How do you hold on to a protein surface where greasy side chains lie right beside charged ones? A partner has to cover leucine, valine and phenylalanine without stranding the neighbouring lysines and acids away from water. That is the problem posed by our target, a putative quinol monooxygenase from Oxalobacteraceae.

Here is the target sequence: MQELIVIATLSAKPGHEAVIKAAVERIVPPTRAEDGCTRYDPHIDLEHPGRYVIVEAWRDAEAHQRHLATPHFLELVKTIDGLADIQILKLNQLL

And here is the starting design, a 90-residue minibinder: DEYKMSEEELKERIIEKFEERGYEVTQIALDFDEEKGYWYIYVSAEGDKVYNIIFRLNPEKKEFEIIFIEGSEKDKKEMKKLLKKIIKEL

The predicted pose of the binder on its target:
């Protein structure tokens, strides 16, 4: 079965970029340690410095659903609420 | 009653309200933010397909905000309506 590819985009509101960057940095180690996480790489959008993009790969959709239920993911949600917008895009690799 | 609903009570009520409407709750996680006064909630609900919803909630004031909802624009609209009804009934 093909891995699930996820693109998570966090767009910090003006003045909150550093807080959101730190929250993204904090979630990486515990997420990479999750069973079924095969890739979890944060990036900074070169044209929008307060926009952070995480490229993720998960063994399957169930692994990603378990990730959304973790304490470290809910902590990210609590931190970014009111300070950033989040968009999650779920993809199958085309080629 | 006059106390805040415990985490387990809130979880059970949310599951009950989804199930009354034909959904199976396959994942649920709650975390309370004392500073903001909101519960942050993830629900995975299975109906015709699996829906993933992340929202914040004050059950006493019946205030909620969807942080993320998975699906097409139609699915998002329908799930937003569903959640609005569920929160009123908590």
């Amino acid at each position: 079965m093909q891995e699930l590819i996820v693109i998570a985009t966090l767009s910090a509101k003006p003045g909150h970029e550093a807080v959101i960057k730190a929250a993204v940095e904090r979630i990486v180690p515990p997420t990479r340690a999750e069973d079924g996480c095969t890739r979890y790489d944060p990036h900074i959008d070169l044209e929008h410095p307060g926009r952070y993009v995480i490229v993720e790969a998960w063994r399957d959709a169930e692994a990603h659903q378990r990730h959304l239920a973790t304490p470290h993911f809910l902590e990210l949600v609590k931190t970014i609420d009111g300070l950033a917008d989040i968009q999650i895009l779920k993809l199958n690799q085309l080629l | 009653d006059e106390y805040k609903m415990s985490e387990e009570e809130l979880k059970e009520r949310i599951i009950e309200k989804f199930e009354e409407r034909g959904y199976e709750v396959t994942q649920i996680a709650l975390d309370f933010d004392e500073e903001k006064g909101y519960w942050y909630i993830y629900v995975s609900a299975e109906g015709d397909k699996v829906y993933n919803i992340i929202f914040r909630l004050n059950p006493e004031k019946k205030e909620f905000e969807i942080i993320f909802i998975e699906g097409s624009e139609k699915d998002k609209k329908e799930m937003k309506k569903l959640l609005k009804k569920i929160i009123k009934e908590l």

The binder lays its strands across a largely helical stretch of the target, from Q65 to D81, and reaches over to I88 and K90 on a target strand. Every structure and binding change you will meet is a computer prediction, and none is an experimental observation. Each mutant is built on the best design so far, which I'll call the reference, and is compared with it. Edits are always in the binder.

We begin with L30R+Y40Q+V50I, and honestly, this mutant looks like a big step backward in predicted binding. The binder's Y40 normally lies against the target's V77, K78 and D81 and hydrogen-bonds to D81, while its L30 and V50 only graze the target. The mutant has no dependable docked position. I suspect the missing tyrosine, but three simultaneous edits leave the blame open.

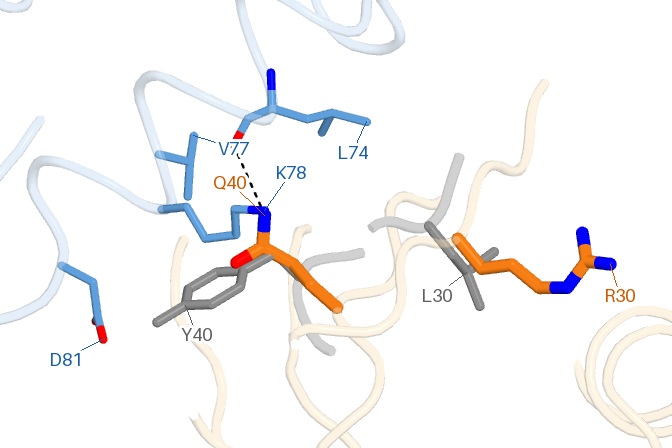
Y40Q and L30R near the target's L74, V77, K78 and D81, with old side chains gray, new ones orange and target residues blue, as in all the close-ups. These views use one predicted model apiece and draw its polar contacts as dashes; a bond that most other predictions lack is treated as absent in the text.

Carrying N52Q, the modelled complex appears less stable than the reference. The original asparagine touches the target's L68. The longer glutamine keeps that, reaches Q65 and hydrogen-bonds to K90, while elsewhere the binder's D31 slips off the target's L74. That slip may matter, but clearly an extra hydrogen bond is no guarantee of progress.

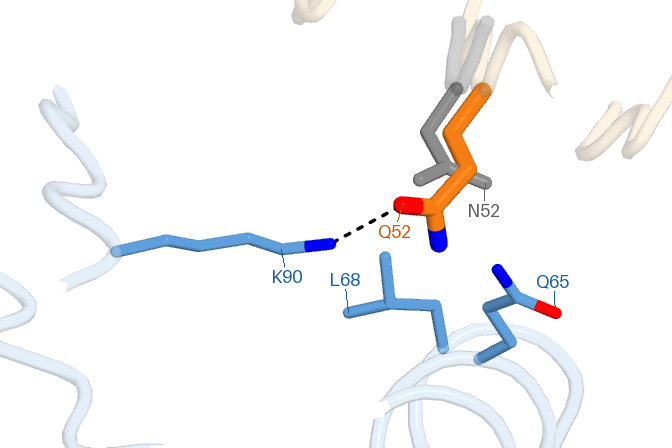
N52Q with the target's Q65, L68 and K90.

Our model estimates that F32Y leaves binding essentially unchanged. Either ring on the binder only brushes the target's K78, so the added hydroxyl presumably has little to work with. We keep the phenylalanine.

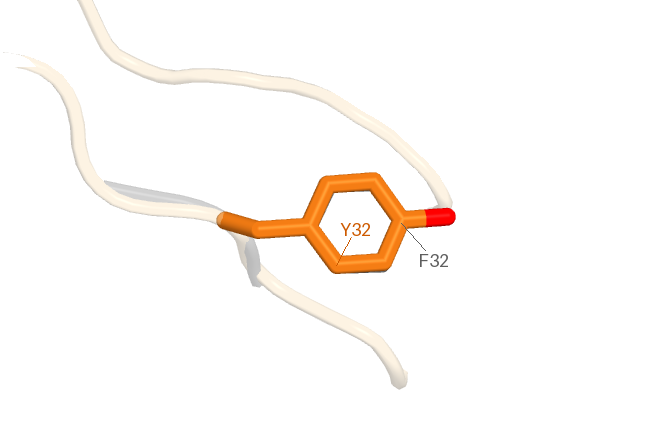
F32Y, with no target residue close enough to be drawn.

If I had to sum up the prediction for Y40D, it would be much worse. The model can no longer place the binder with confidence, and this time a single edit is responsible. Aspartate gives up the ring that covers the target's V77 and K78, and it would bring a negative charge toward D81.

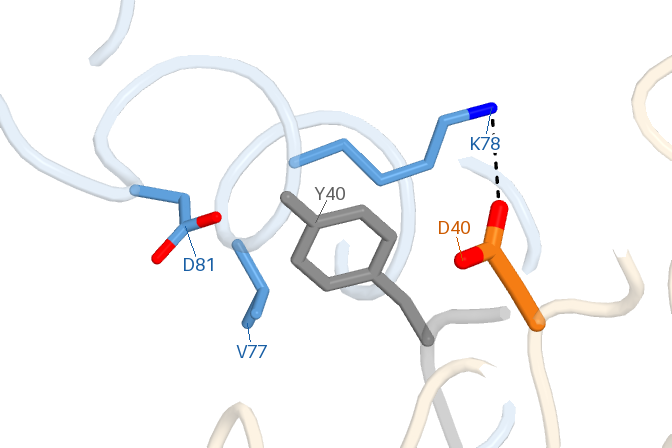
Y40D with the target's V77, K78 and D81.

The R56P mutant looks, in the model, like a major step backward. The binder's R56 forms a salt bridge with the target's D81, and with proline no reliable pose emerges. Proline removes the charge, but it also lacks the backbone NH that strands use for pairing, so the damage could be to the contact, the fold or both.

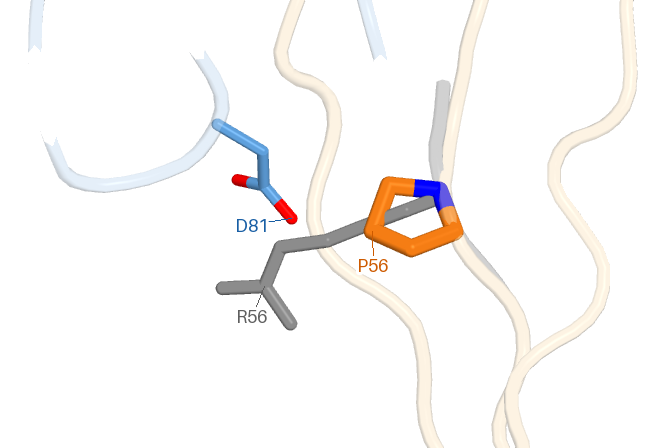
R56P with the target's D81.

With Y40N, the predicted complex appears far less stable than the reference, and the docking is again uncertain. Asparagine is about the size of aspartate but neutral, so repulsion from the target's D81 cannot be the whole story at this position. I infer that the binder needs tyrosine's reach and broad ring.

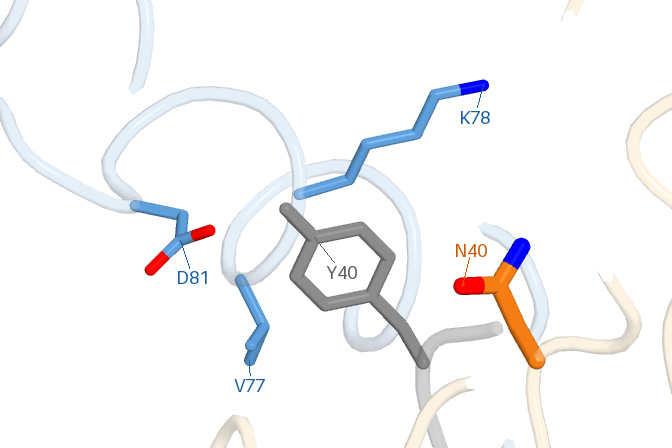
Y40N with the target's V77, K78 and D81.

Our model estimates that A29G+F68H boosts binding. Glycine loosens the binder's contact with the target's A69, and histidine sits against the target's I88 just as phenylalanine did. Meanwhile the binder's Y42 picks up the target's Q65, and its N52 leaves L68. Perhaps the smaller residue lets the sheet settle differently, though neither edit can claim the credit alone. This mutant becomes the reference.

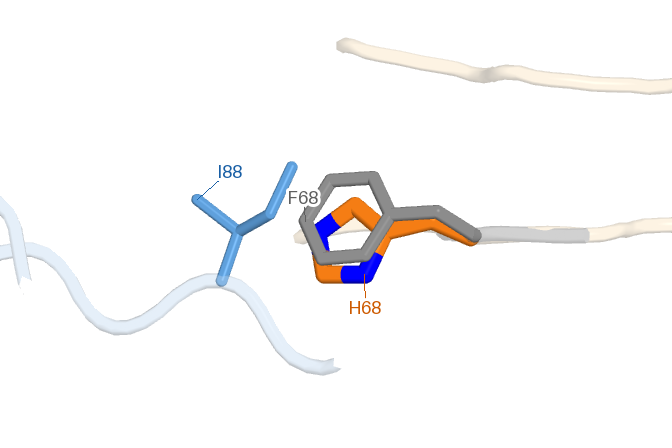
F68H with the target's I88.

In a word, the prediction for L30F+F32L is worse. The binder's position 30 still only skims the target's L74, and position 32 keeps a backbone hydrogen bond to K78 with either side chain. The contacts don't explain this loss.

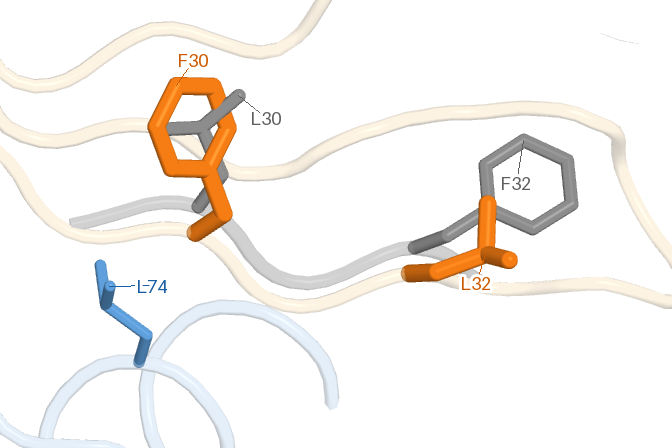
F32L and L30F with the target's L74.

Frankly, K36R+I41R looks like a long step backward in computed binding. The binder's R36 keeps the lysine's hydrogen bonds to the backbone of the target's K78 and D81, and even adds a salt bridge to D81. But R41 loses the isoleucine's faint touch on L74, and the binder's Q27 and Y42 let go of the target's R66 and Q65, respectively. Since position 41 lies between two target-facing strand residues, it probably points into the binder's core, where a charge would be costly.

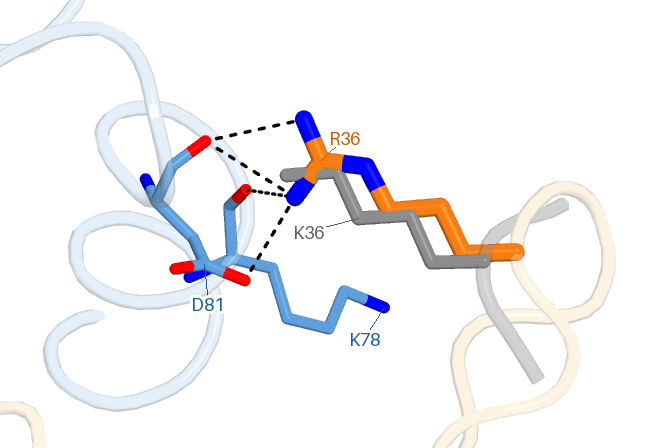
K36R with the target's K78 and D81.

Carrying G29M+Y42P, the modelled complex appears much less stable than the reference. Methionine, for all its size, hardly engages the target's A69 and L74. The binder's Y42 spans the target's Q65, L68 and A69, whereas proline keeps only A69 and adds L74. New hydrogen bonds from the binder's Q27 and S44 to the target's Q65 don't rescue it. Losing a ring and putting proline into a strand are plausible costs.

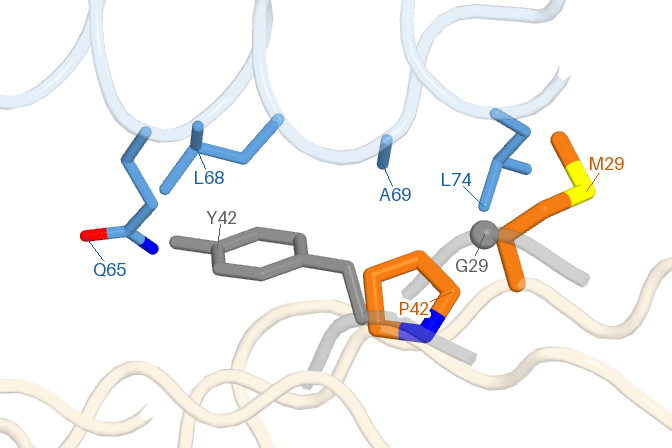
Y42P and G29M with the target's Q65, L68, A69 and L74.

By our model's estimate, K36D+Y40W diminishes binding. Tryptophan still covers the target's V77, K78 and D81 but loses the hydrogen bond to D81, and the binder's D36 has no lasting hold on the target. The salt bridge from the binder's R56 to D81 goes too, while the one to K78 passes from the binder's D31 to D33. A large ring seems enough to preserve docking, but the polar network around D81 comes apart.

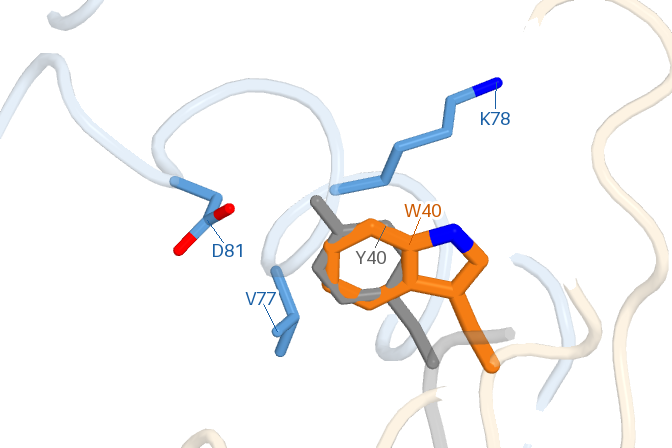
Y40W with the target's V77, K78 and D81.

My one word for the prediction on Y40W+E70K is worse. Tryptophan again misses the hydrogen bond to the target's D81. The binder's E70 had a salt bridge with the target's K90; as lysine, it instead pairs backbone to backbone with the target's I86 and I88. In this rearrangement the binder's I54 leaves the target's V77, and its H68 leaves I88. Both tryptophan mutants fall short, though each carries a second edit that could be responsible.

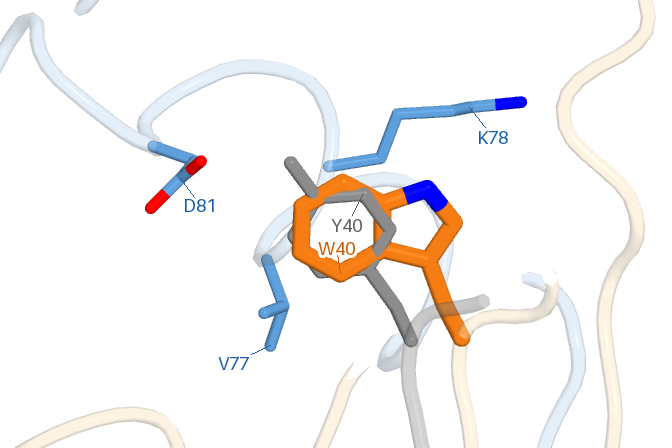
Y40W with the target's V77, K78 and D81.

The Y40K+I54V mutant looks like a severe setback in the model, and the binder docks in a different way. You might expect a lysine to pair with the target's D81, yet it ends up just skirting A69 and P71. The binder's position 54 moves from the target's F73 and V77 to L74. Trimming two neighbouring nonpolar surfaces at once probably removes what fixes the binder in place.

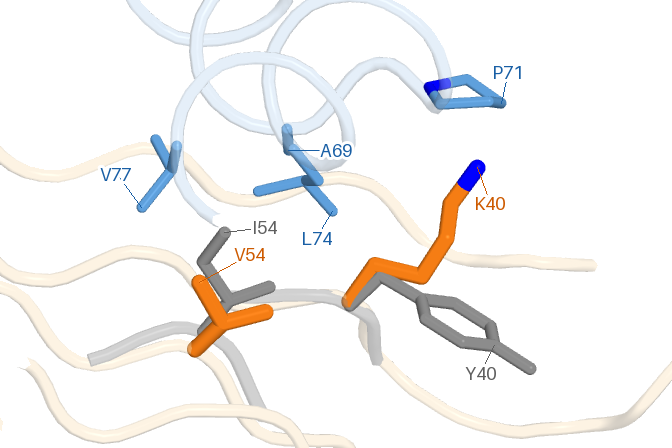
Y40K and I54V with the target's A69, P71, L74 and V77, the old binder laid onto the new pose.

With Q27D+D31Y+H68L, the predicted complex appears about as stable as the reference. The binder's D31 is in a mixed neighbourhood, forming a salt bridge with the target's K78 while sitting close to the like-charged E75. Tyrosine gives up both interactions and spreads over P71, L74, E75 and K78. The binder's D27 loses the target's R66, and its L68 keeps the contact with I88. Gains and losses may be cancelling, and the reference stays.

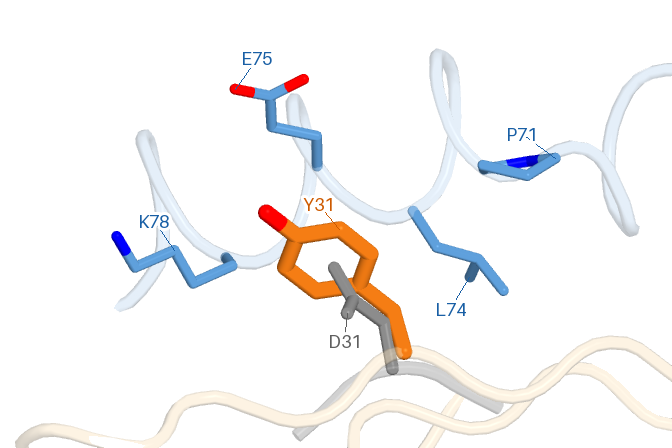
D31Y with the target's P71, L74, E75 and K78.

Our model estimates that N52E strengthens binding. In the reference, the binder's N52 is only loosely in touch with the target's Q65 and K90, whereas glutamate forms a salt bridge with K90. Recall that glutamine, of nearly the same shape, did worse, although on an earlier reference. That points to the negative charge as the useful feature, and we carry N52E forward.

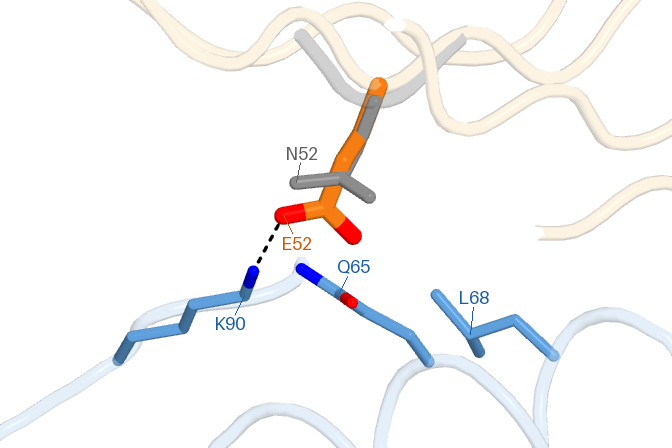
N52E with the target's Q65, L68 and K90.

Summed up in a word, the prediction for T26K+D31L+I67F is better. The binder's L31 lies along the target's L74, E75 and K78, giving up the salt bridge but also the repulsion from E75. Its F67 keeps the contact with the target's V77 and extends to D81, while K26 makes no lasting contact. The binder's K36 loses its hydrogen bonds to the target backbone. Fuller nonpolar coverage of the helix is my guess, but the edits come as a set, and all three enter the reference.

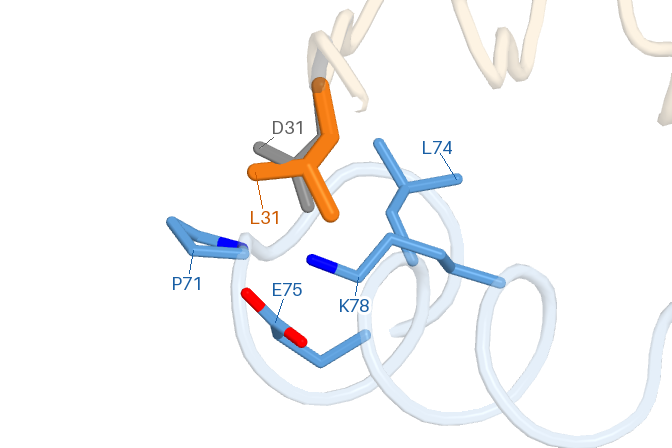
D31L with the target's P71, L74, E75 and K78.

Honestly, L31F+Y42N+E70P looks like a step backward in predicted binding. The binder's F31 keeps the leucine's contacts and adds the target's P71. However, its N42 no longer reaches the target's Q65, and its P70 gives up K90. Those losses may outweigh the broader ring, so we can't judge phenylalanine by itself.

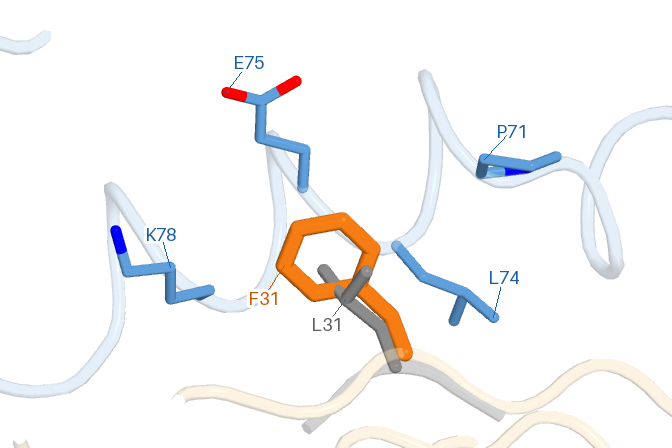
L31F with the target's P71, L74, E75 and K78.

Carrying L31R+Y42L+F67N, the computed complex appears far less stable than the reference. The binder's R31 forms a salt bridge with the target's E75 but sits near the positive K78, mirroring aspartate's predicament. Its L42 loses the target's Q65, and its N67 still touches V77 but trades the ring for a hydrogen bond to D81. The new polar contacts probably fail to repay the loss of two aromatic side chains.

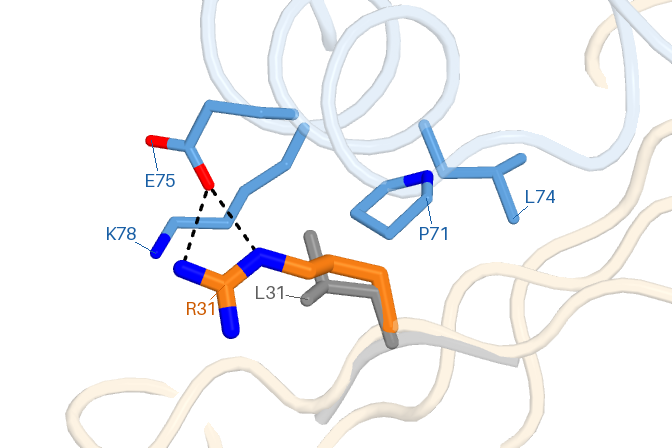
L31R with the target's P71, L74, E75 and K78.

So the best design overall carries T26K+A29G+D31L+N52E+I67F+F68H. It is predicted to bind far better than the start, and the model is confident of its interface.

Here is its sequence: DEYKMSEEELKERIIEKFEERGYEVKQIGLLFDEEKGYWYIYVSAEGDKVYEIIFRLNPEKKEFEIFHIEGSEKDKKEMKKLLKKIIKEL

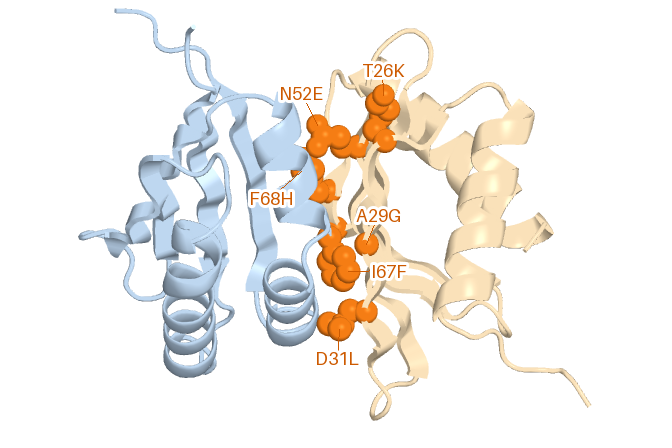
The whole final complex, with the target pale blue, the binder pale orange and the side chains that differ from the start shown as orange spheres.

What, then, does this target want? The predictions favor tyrosine at binder position 40, where a ring covers the target's V77 and K78 and a hydroxyl can reach D81. Around it, they favor nonpolar side chains on the helix: I54 against the target's F73 and V77 and, with less certain individual credit, F67 over V77 and L31 along L74. The binder's Y42 spans the target's Q65, L68 and A69, and every mutant replacing it fares worse, though always with other edits present.

Charges are favored where they have a clear partner, with the binder's R56 facing the target's D81 and its E52 facing K90. Position 68, against the target's I88, seems to accept several side chains. The predictions argue against small polar residues at position 40 and, more tentatively, against proline in the strands, a charge at position 41, and either charge at position 31, between the target's E75 and K78. In these models, an added hydrogen bond or salt bridge pays only when the surrounding fit survives.